# Minibinder variants against a Paenibacillus Rho N-terminal domain protein

The target was a Rho termination factor N-terminal domain-containing protein from Paenibacillus, and the sequence used may represent one domain of it.

Target sequence: MAKYTVVSPVLQGGVIFTSGEIELDDNQAERLLELGVIEGEIPEEEKDLEDMSATELKSYAKKNEIDLGGATKKEDVLNAILEAEANKGKEDGE

Starting minibinder, 82 residues: SAPMRAMRIRAEITRMLTAFGRRIIKKHGETDLTVVIKGLTVYFWLSVDPDQRELERDVRDFVELLRRRFPSADVRLYVKRN

Modelled complex:
């Protein structure tokens, strides 16, 4: 569940929202965001990286600005992400 | 003008949705109904369990009422039966 800004009327579960914020689960939010009647971002699920598909891992890498070095198979993409995240922890400064 | 007429139609649909939502809560309790207005398109998404036939009928009747009252509106109903 996350909060989204209402920009067009939404009735959800018998309650109408014409402005302000509405709390929605990810499935409900996805279609309303696509229609442009709410604004916001669906929070990323906290998933173990090993449970992600190759497609999900590539999307994760793009969002986190991780260079995959041309990796395409799940195991190669996963290893690239794990290595990059380990290195980011060492670069934490001010 | 056409923009003014559209705004009045949207306002009236919104008022009818508000009243409908209250009736649905009172009669059926919590339901898995989402309704969205975008322009003159009104989307209804309803998920019903096997014991919610009356809820589905009430929603379909309301959709037909909106279609009759507002012929320029595009009212769409999507029903998922669990």
């Amino acid at each position: 569940m996350a909060k989204y800004t209402v920009v067009s009327p939404v009735l959800q579960g018998g309650v109408i929202f014409t402005s302000g914020e509405i709390e929605l689960d990810d499935n409900q939010a996805e279609r309303l965001l696509e229609l442009g009647v709410i604004e916001g971002e669906i929070p990323e699920e906290e998933k173990d990286l090993e449970d992600m598909s190759a497609t999900e891992l590539k999307s994760y890498a793009k969002k986190n600005e991780i260079d995959l070095g041309g990796a395409t198979k799940k195991e190669d993409v996963l290893n690239a992400i794990l290595e990059a995240e380990a290195n980011k922890g060492k670069e934490d400064g001010e | 003008s056409a923009p003014m007429r559209a705004m009045r139609i949207r306002a009236e649909i919104t008022r009818m949705l508000t009243a409908f939502g209250r009736r649905i809560i009172k009669k059926h309790g919590e339901t898995d109904l989402t309704v969205v207005i975008k322009g003159l398109t009104v989307y209804f998404w309803l998920s019903v369990d096997p014991d919610q036939r009356e809820l589905e009928r009430d929603v379909r009747d309301f959709v037909e009422l909106l279609r009759r009252r507002f012929p320029s509106a595009d009212v769409r109903l999507y029903v998922k039966r669990n």

The site on the target comprised strand residues V10, L11, Q12 and I16, helix residues R31, L32 and L35, and loop residues S8, P9, G13, G14, T18, G36 and V37. The binder faced it with its first helix and first two strands. All structures and binding effects were computed, not measured. Each trial was built on the current lead and compared with it, beginning with the starting design.

## Trial 1: V35D/V36Y

V35D/V36Y was predicted to weaken binding severely. In the binder's first strand, V35 had made a backbone hydrogen bond and a packing contact with target L11, while V36 had rested against target V10, L32 and V37. The variant could not be placed reliably. A charge and a bulky ring may both suit this nonpolar surface poorly, but their effects were not separated.

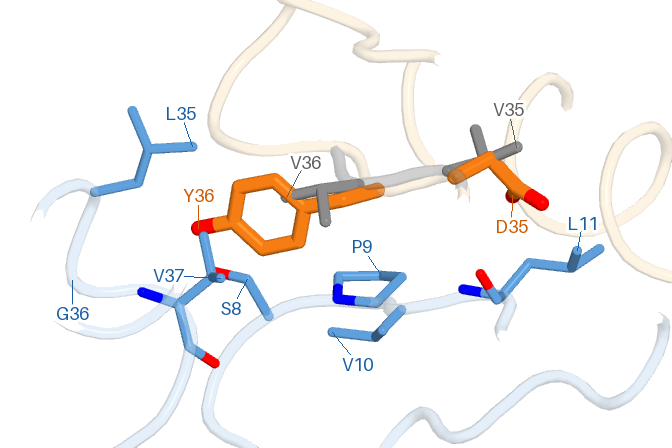
V35D/V36Y laid onto the earlier design's pose near target V10, L11 and V37, with old side chains gray, new ones orange and target residues blue. In every panel, a dashed line is a polar contact in that particular model; a bond that most other predictions lack is treated as absent in the text.

## Trial 2: V35F/Y43N

Predicted affinity fell with V35F/Y43N. Binder V35 had lain against target L11, and Y43, in the second strand, against target L35. The new binding geometry was uncertain. Phenylalanine may have crowded the paired strands, or polar asparagine may have been a poor partner for leucine.

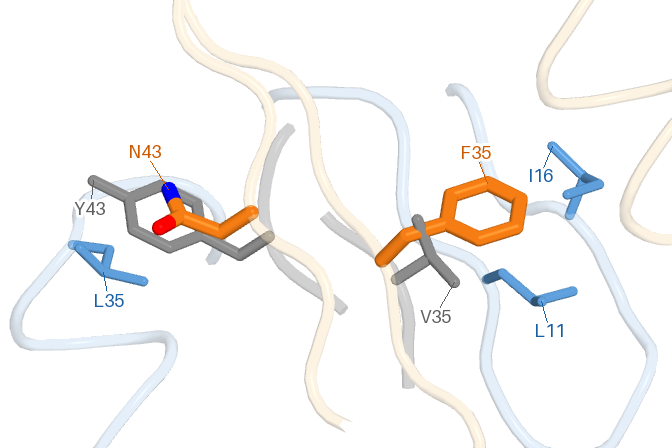
V35F/Y43N with target L11, I16 and L35.

## Trial 3: W45F

W45F was predicted to be tolerated, with no clear change, and was not kept. The second-strand tryptophan had covered target R31, L32 and L35, whereas phenylalanine reached only R31 and L35. Binder T34 picked up target L32, and binder L33 lost its contacts with target L11 and G13. A smaller aromatic ring apparently sufficed against this helix.

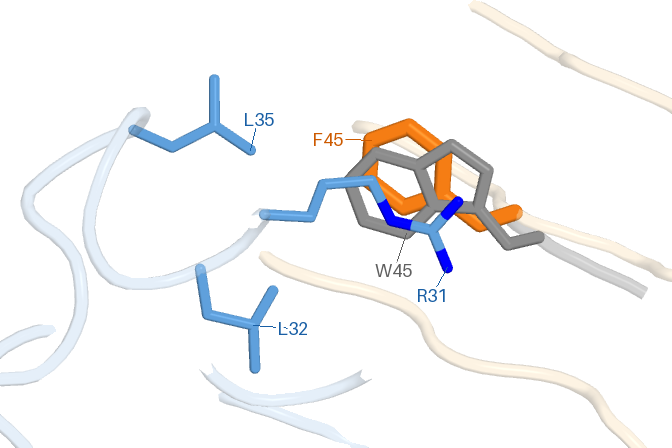
W45F beside target R31, L32 and L35.

## Trial 4: I25A/L33F

The pair I25A/L33F was predicted to diminish binding. I25, in the binder's first helix, had leaned on target G14. First-strand L33 had touched target L11 and shared a backbone hydrogen bond with G13. No dependable arrangement emerged, perhaps because alanine fell short of the glycine loop or the rigid ring fitted badly beside it.

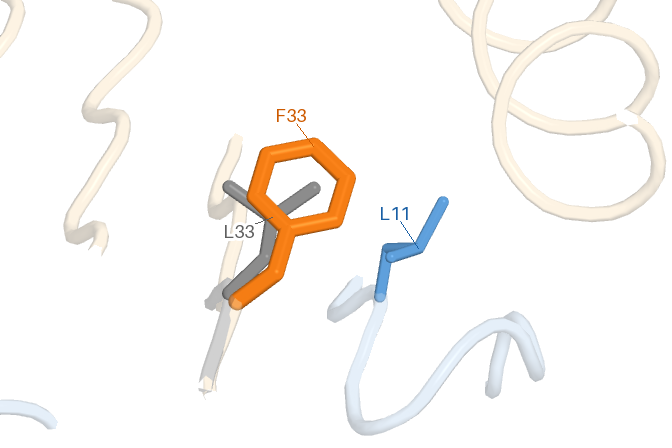
L33F next to target L11.

## Trial 5: R5S/W45F

R5S/W45F left predicted affinity about the same, so the starting design remained the current lead. Binder position 5, in the first helix, had no persistent target contact as either arginine or serine. F45 again reached target R31 and L35, binder T34 gained target L32, and binder L33 lost its hydrogen bond to target G13. The match with W45F alone suggested that R5S mattered little.

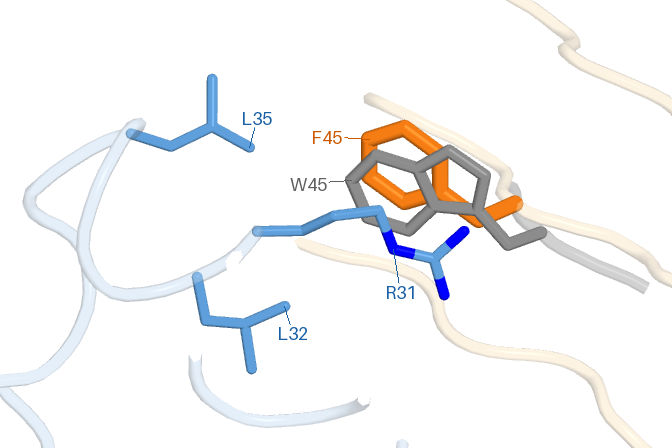
W45F with target R31, L32 and L35.

## Trial 6: I37L/Y43I

Predicted affinity rose with I37L/Y43I, and this variant became the current lead. First-strand L37 retained the backbone hydrogen bond and packing with target P9, and I43 took over tyrosine's contact with target L35. Binder V36 lost touch with target L32. Aliphatic side chains are reasonable partners for proline and leucine, but the contacts did not explain the gain or assign it to either edit.

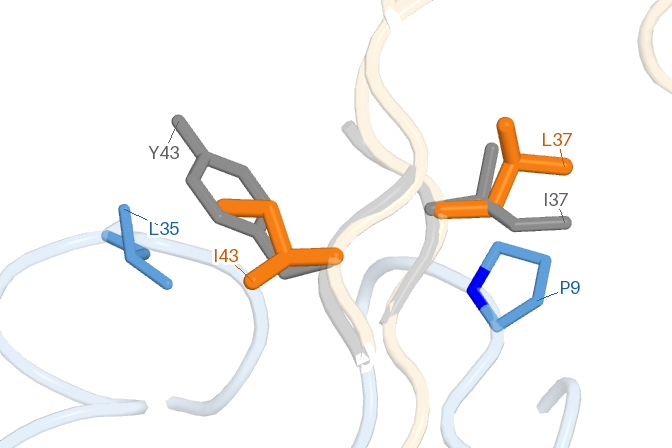
I37L/Y43I with target P9 and L35.

## Trial 7: K38E

K38E was predicted to be highly damaging. This first-strand lysine had hydrogen-bonded to the backbone of target L35 and lain against target V37. With glutamate, the binder had no well-defined placement. Lysine can donate a hydrogen bond to a backbone carbonyl and charged glutamate cannot, which probably contributed to the loss.

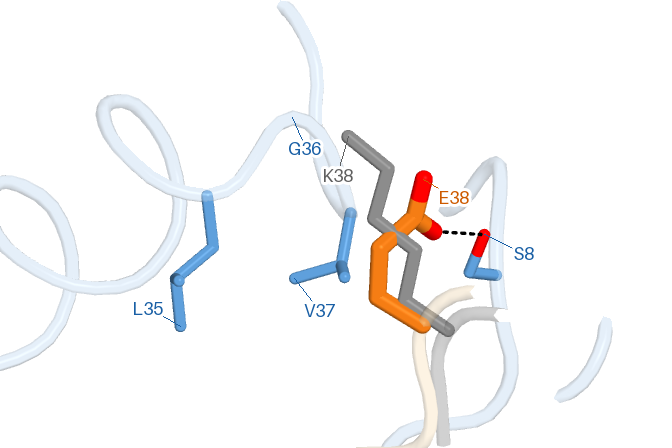
K38E among target S8, L35, G36 and V37.

## Trial 8: I25W/L37K

With I25W/L37K, predicted affinity fell sharply. Binder I25 had met target G14, and binder L37 had both packed against and hydrogen-bonded to target P9. The new contacts could not be established. Tryptophan may have been too bulky for the loop, or lysine's charge unwelcome beside the proline ring.

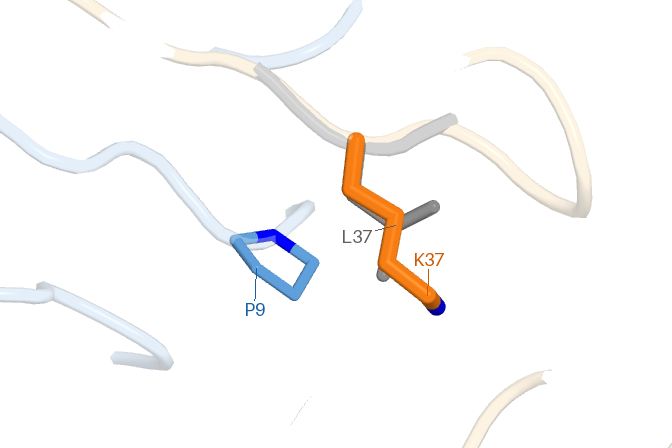
L37K beside target P9.

## Trial 9: R22T/V35L

R22T/V35L was predicted to diminish binding greatly. R22, in the binder's first helix, had only grazed target G14, while binder V35 had paired directly with target L11. The modelled complex was unreliable. Together with the earlier phenylalanine variant, this suggested limited room at binder position 35, although a second edit was present both times.

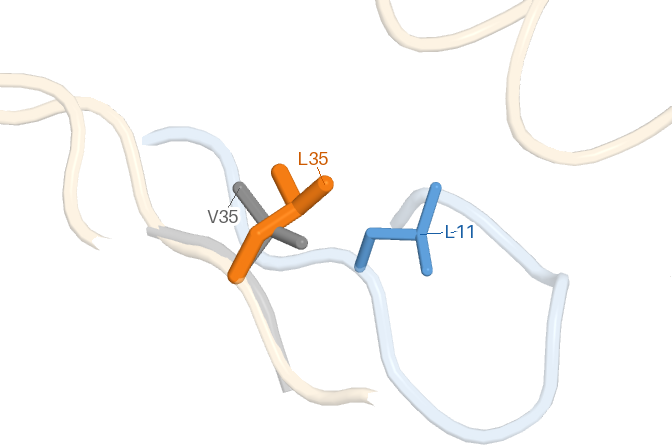
V35L next to target L11.

## Trial 10: T14S/I43V

A large fall in predicted affinity followed T14S/I43V. First-helix T14 had made glancing contact with target P9, I16 and T18, and binder I43 had rested on target L35. Each edit removed just one carbon, yet the variant found no convincing position. Shorter side chains may have left either patch loosely packed.

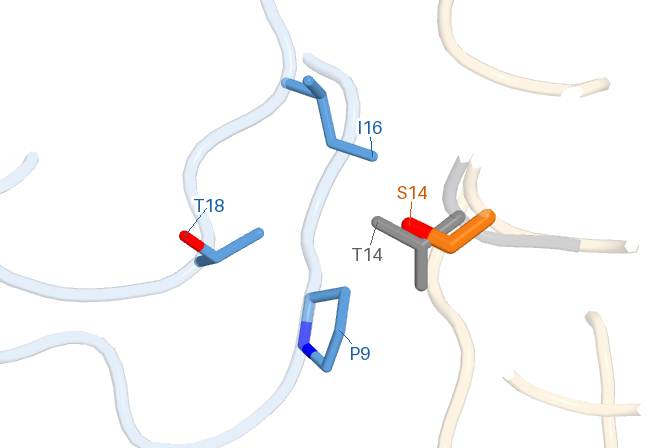
T14S with target P9, I16 and T18.

## Trial 11: I25R/L37M

I25R/L37M was predicted to weaken binding markedly. Where binder I25 had sat against target G14, arginine only skimmed G13, G14 and V15. Binder M37 preserved both interactions with target P9, and binder V36 regained target L32. The looser loop contact made I25R the likelier cause, though a cost from methionine could not be excluded.

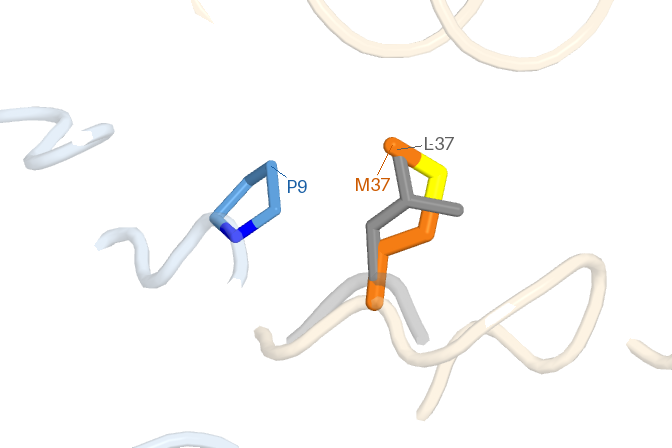
L37M beside target P9.

## Trial 12: T18I/K38L

Predicted affinity fell steeply with T18I/K38L. T18, in the binder's first helix, had contacted target I16, and binder K38 had engaged target V37 and the backbone of target L35. No trustworthy complex resulted. Leucine, like glutamate before it, lacks a side-chain hydrogen-bond donor, which could explain the loss. The larger residue at position 18 may have added to it.

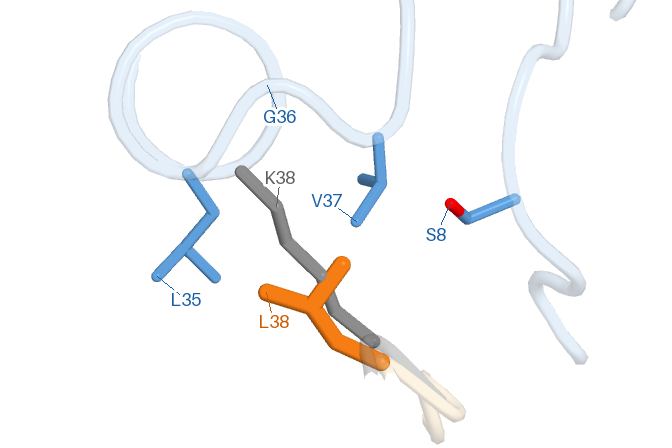
K38L among target S8, L35, G36 and V37.

## Trial 13: T14A/L33N

The combination T14A/L33N was predicted to be very damaging. Binder T14 had brushed target P9, I16 and T18, while binder L33 had contacted target L11 and the G13 backbone. The variant's placement was unresolved. Asparagine could in principle keep a backbone hydrogen bond, so lost nonpolar surface at either position seemed the more plausible cause.

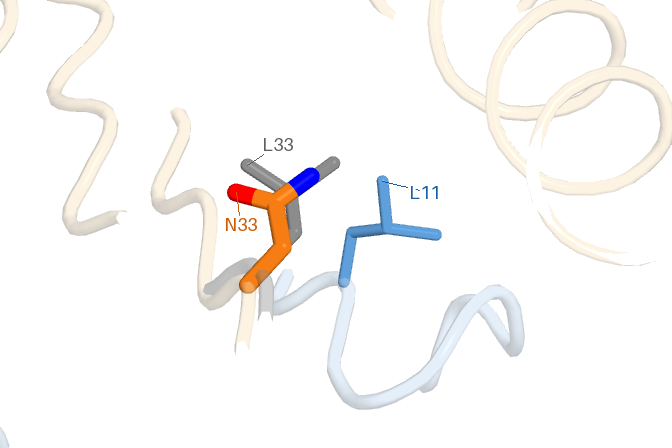
L33N next to target L11.

## Trial 14: L17T/T34N

For L17T/T34N, predicted affinity fell far below that of the current lead. First-helix L17 had lightly touched target L11 and I16, and first-strand T34 had hydrogen-bonded to and packed against target Q12. The new interface was too uncertain to interpret. Threonine generally favors strands more than asparagine does, and helices less than leucine does, so either edit may have unsettled the binder's own structure.

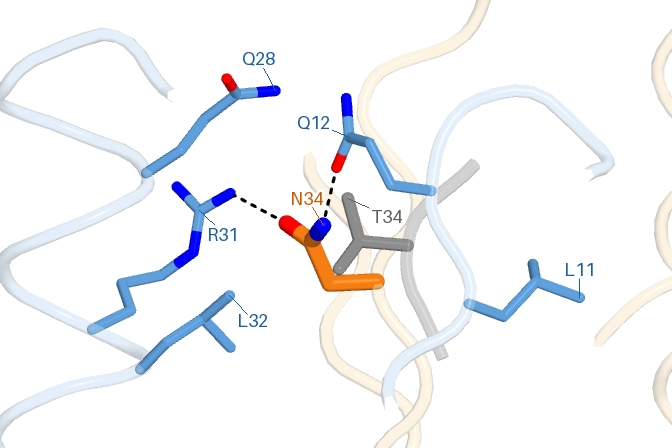
T34N with target L11, Q12, Q28, R31 and L32.

## Trial 15: A2P/V35A

A2P/V35A was predicted to strengthen binding, and both edits entered the current lead. Binder position 2, at the start of the first helix, had no lasting target contact before or after. A35 kept the backbone hydrogen bond and packing with target L11, and binder T14 now settled against target P9. The smaller alanine may have let the helix approach more closely, although its effect was not isolated from the proline's.

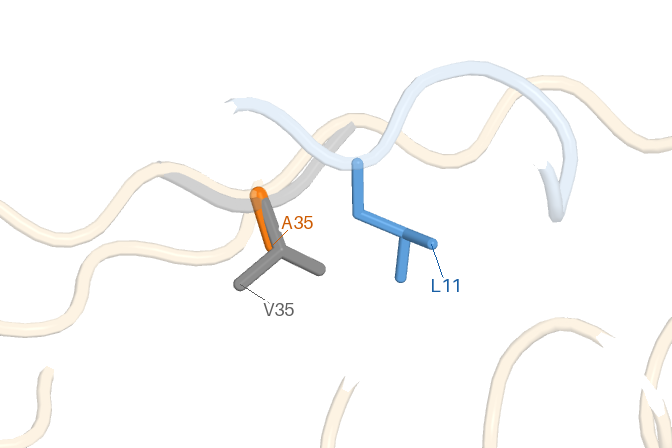
V35A beside target L11.

## Trial 16: T18G

T18G was predicted to boost binding and was carried forward. The binder's threonine had rested on target I16, which glycine scarcely reached, and neighboring L17 took up that packing. Binder L33 lost its backbone hydrogen bond to target G13, and T34 lost its packing with target Q12 but kept the hydrogen bond. Removing the side chain may have allowed a better nonpolar match between leucine and isoleucine, despite glycine's usual cost in a helix.

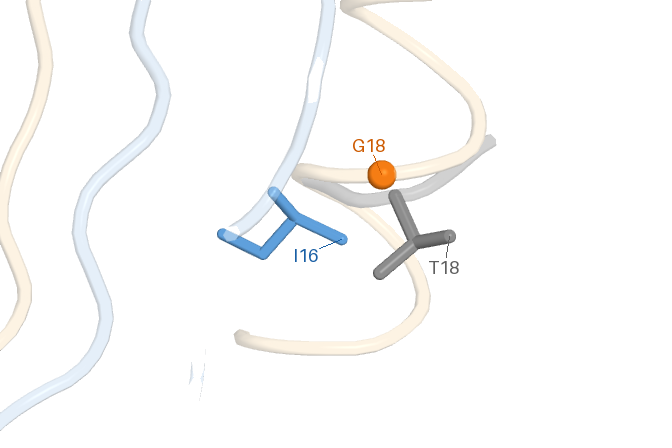
T18G next to target I16.

## The final design

The best design overall carried A2P/T18G/V35A/I37L/Y43I. Its predicted affinity was far above that of the starting design, and its interface was modelled with confidence.

Final sequence: SPPMRAMRIRAEITRMLGAFGRRIIKKHGETDLTAVLKGLTVIFWLSVDPDQRELERDVRDFVELLRRRFPSADVRLYVKRN

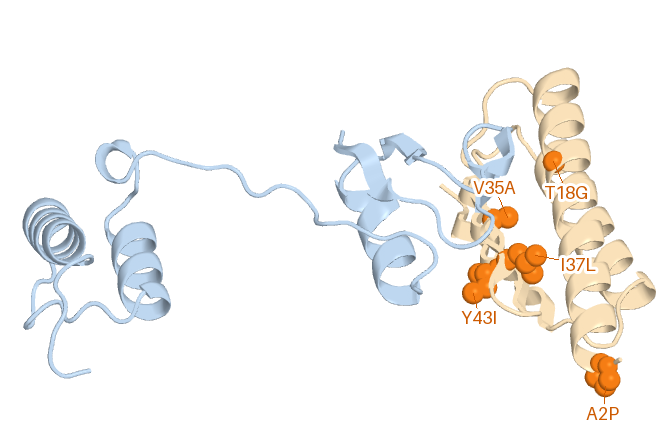
The whole final complex, with the target pale blue, the binder pale orange and side chains that differ from the start as orange spheres.

## What this target wants from a binder

The predictions favored a binder strand paired with target L11 and P9 through the backbone of binder positions 35 and 37. The preferred combination had a small alanine at 35, valine at 36 against target V10 and V37, and leucine at 37. Hydrogen bonds flanked this stretch, from binder T34 to target Q12 and from binder K38 to the backbone of target L35. Against the target helix, the predictions favored isoleucine at binder position 43 and accepted either tryptophan or phenylalanine at 45.

On the binder helix, they favored T14 against target P9, I25 against target G13 and G14, and glycine at 18, with L17 covering target I16.

The clearest edit to avoid was K38E. Predicted affinity also fell in variants with larger or charged residues at binder position 35, tyrosine at 36, lysine or methionine at 37, leucine at 38, asparagine or valine at 43, or replacements of binder T14, L17, R22, I25, L33 or T34. These warnings came from paired edits, so each is less certain for any single position.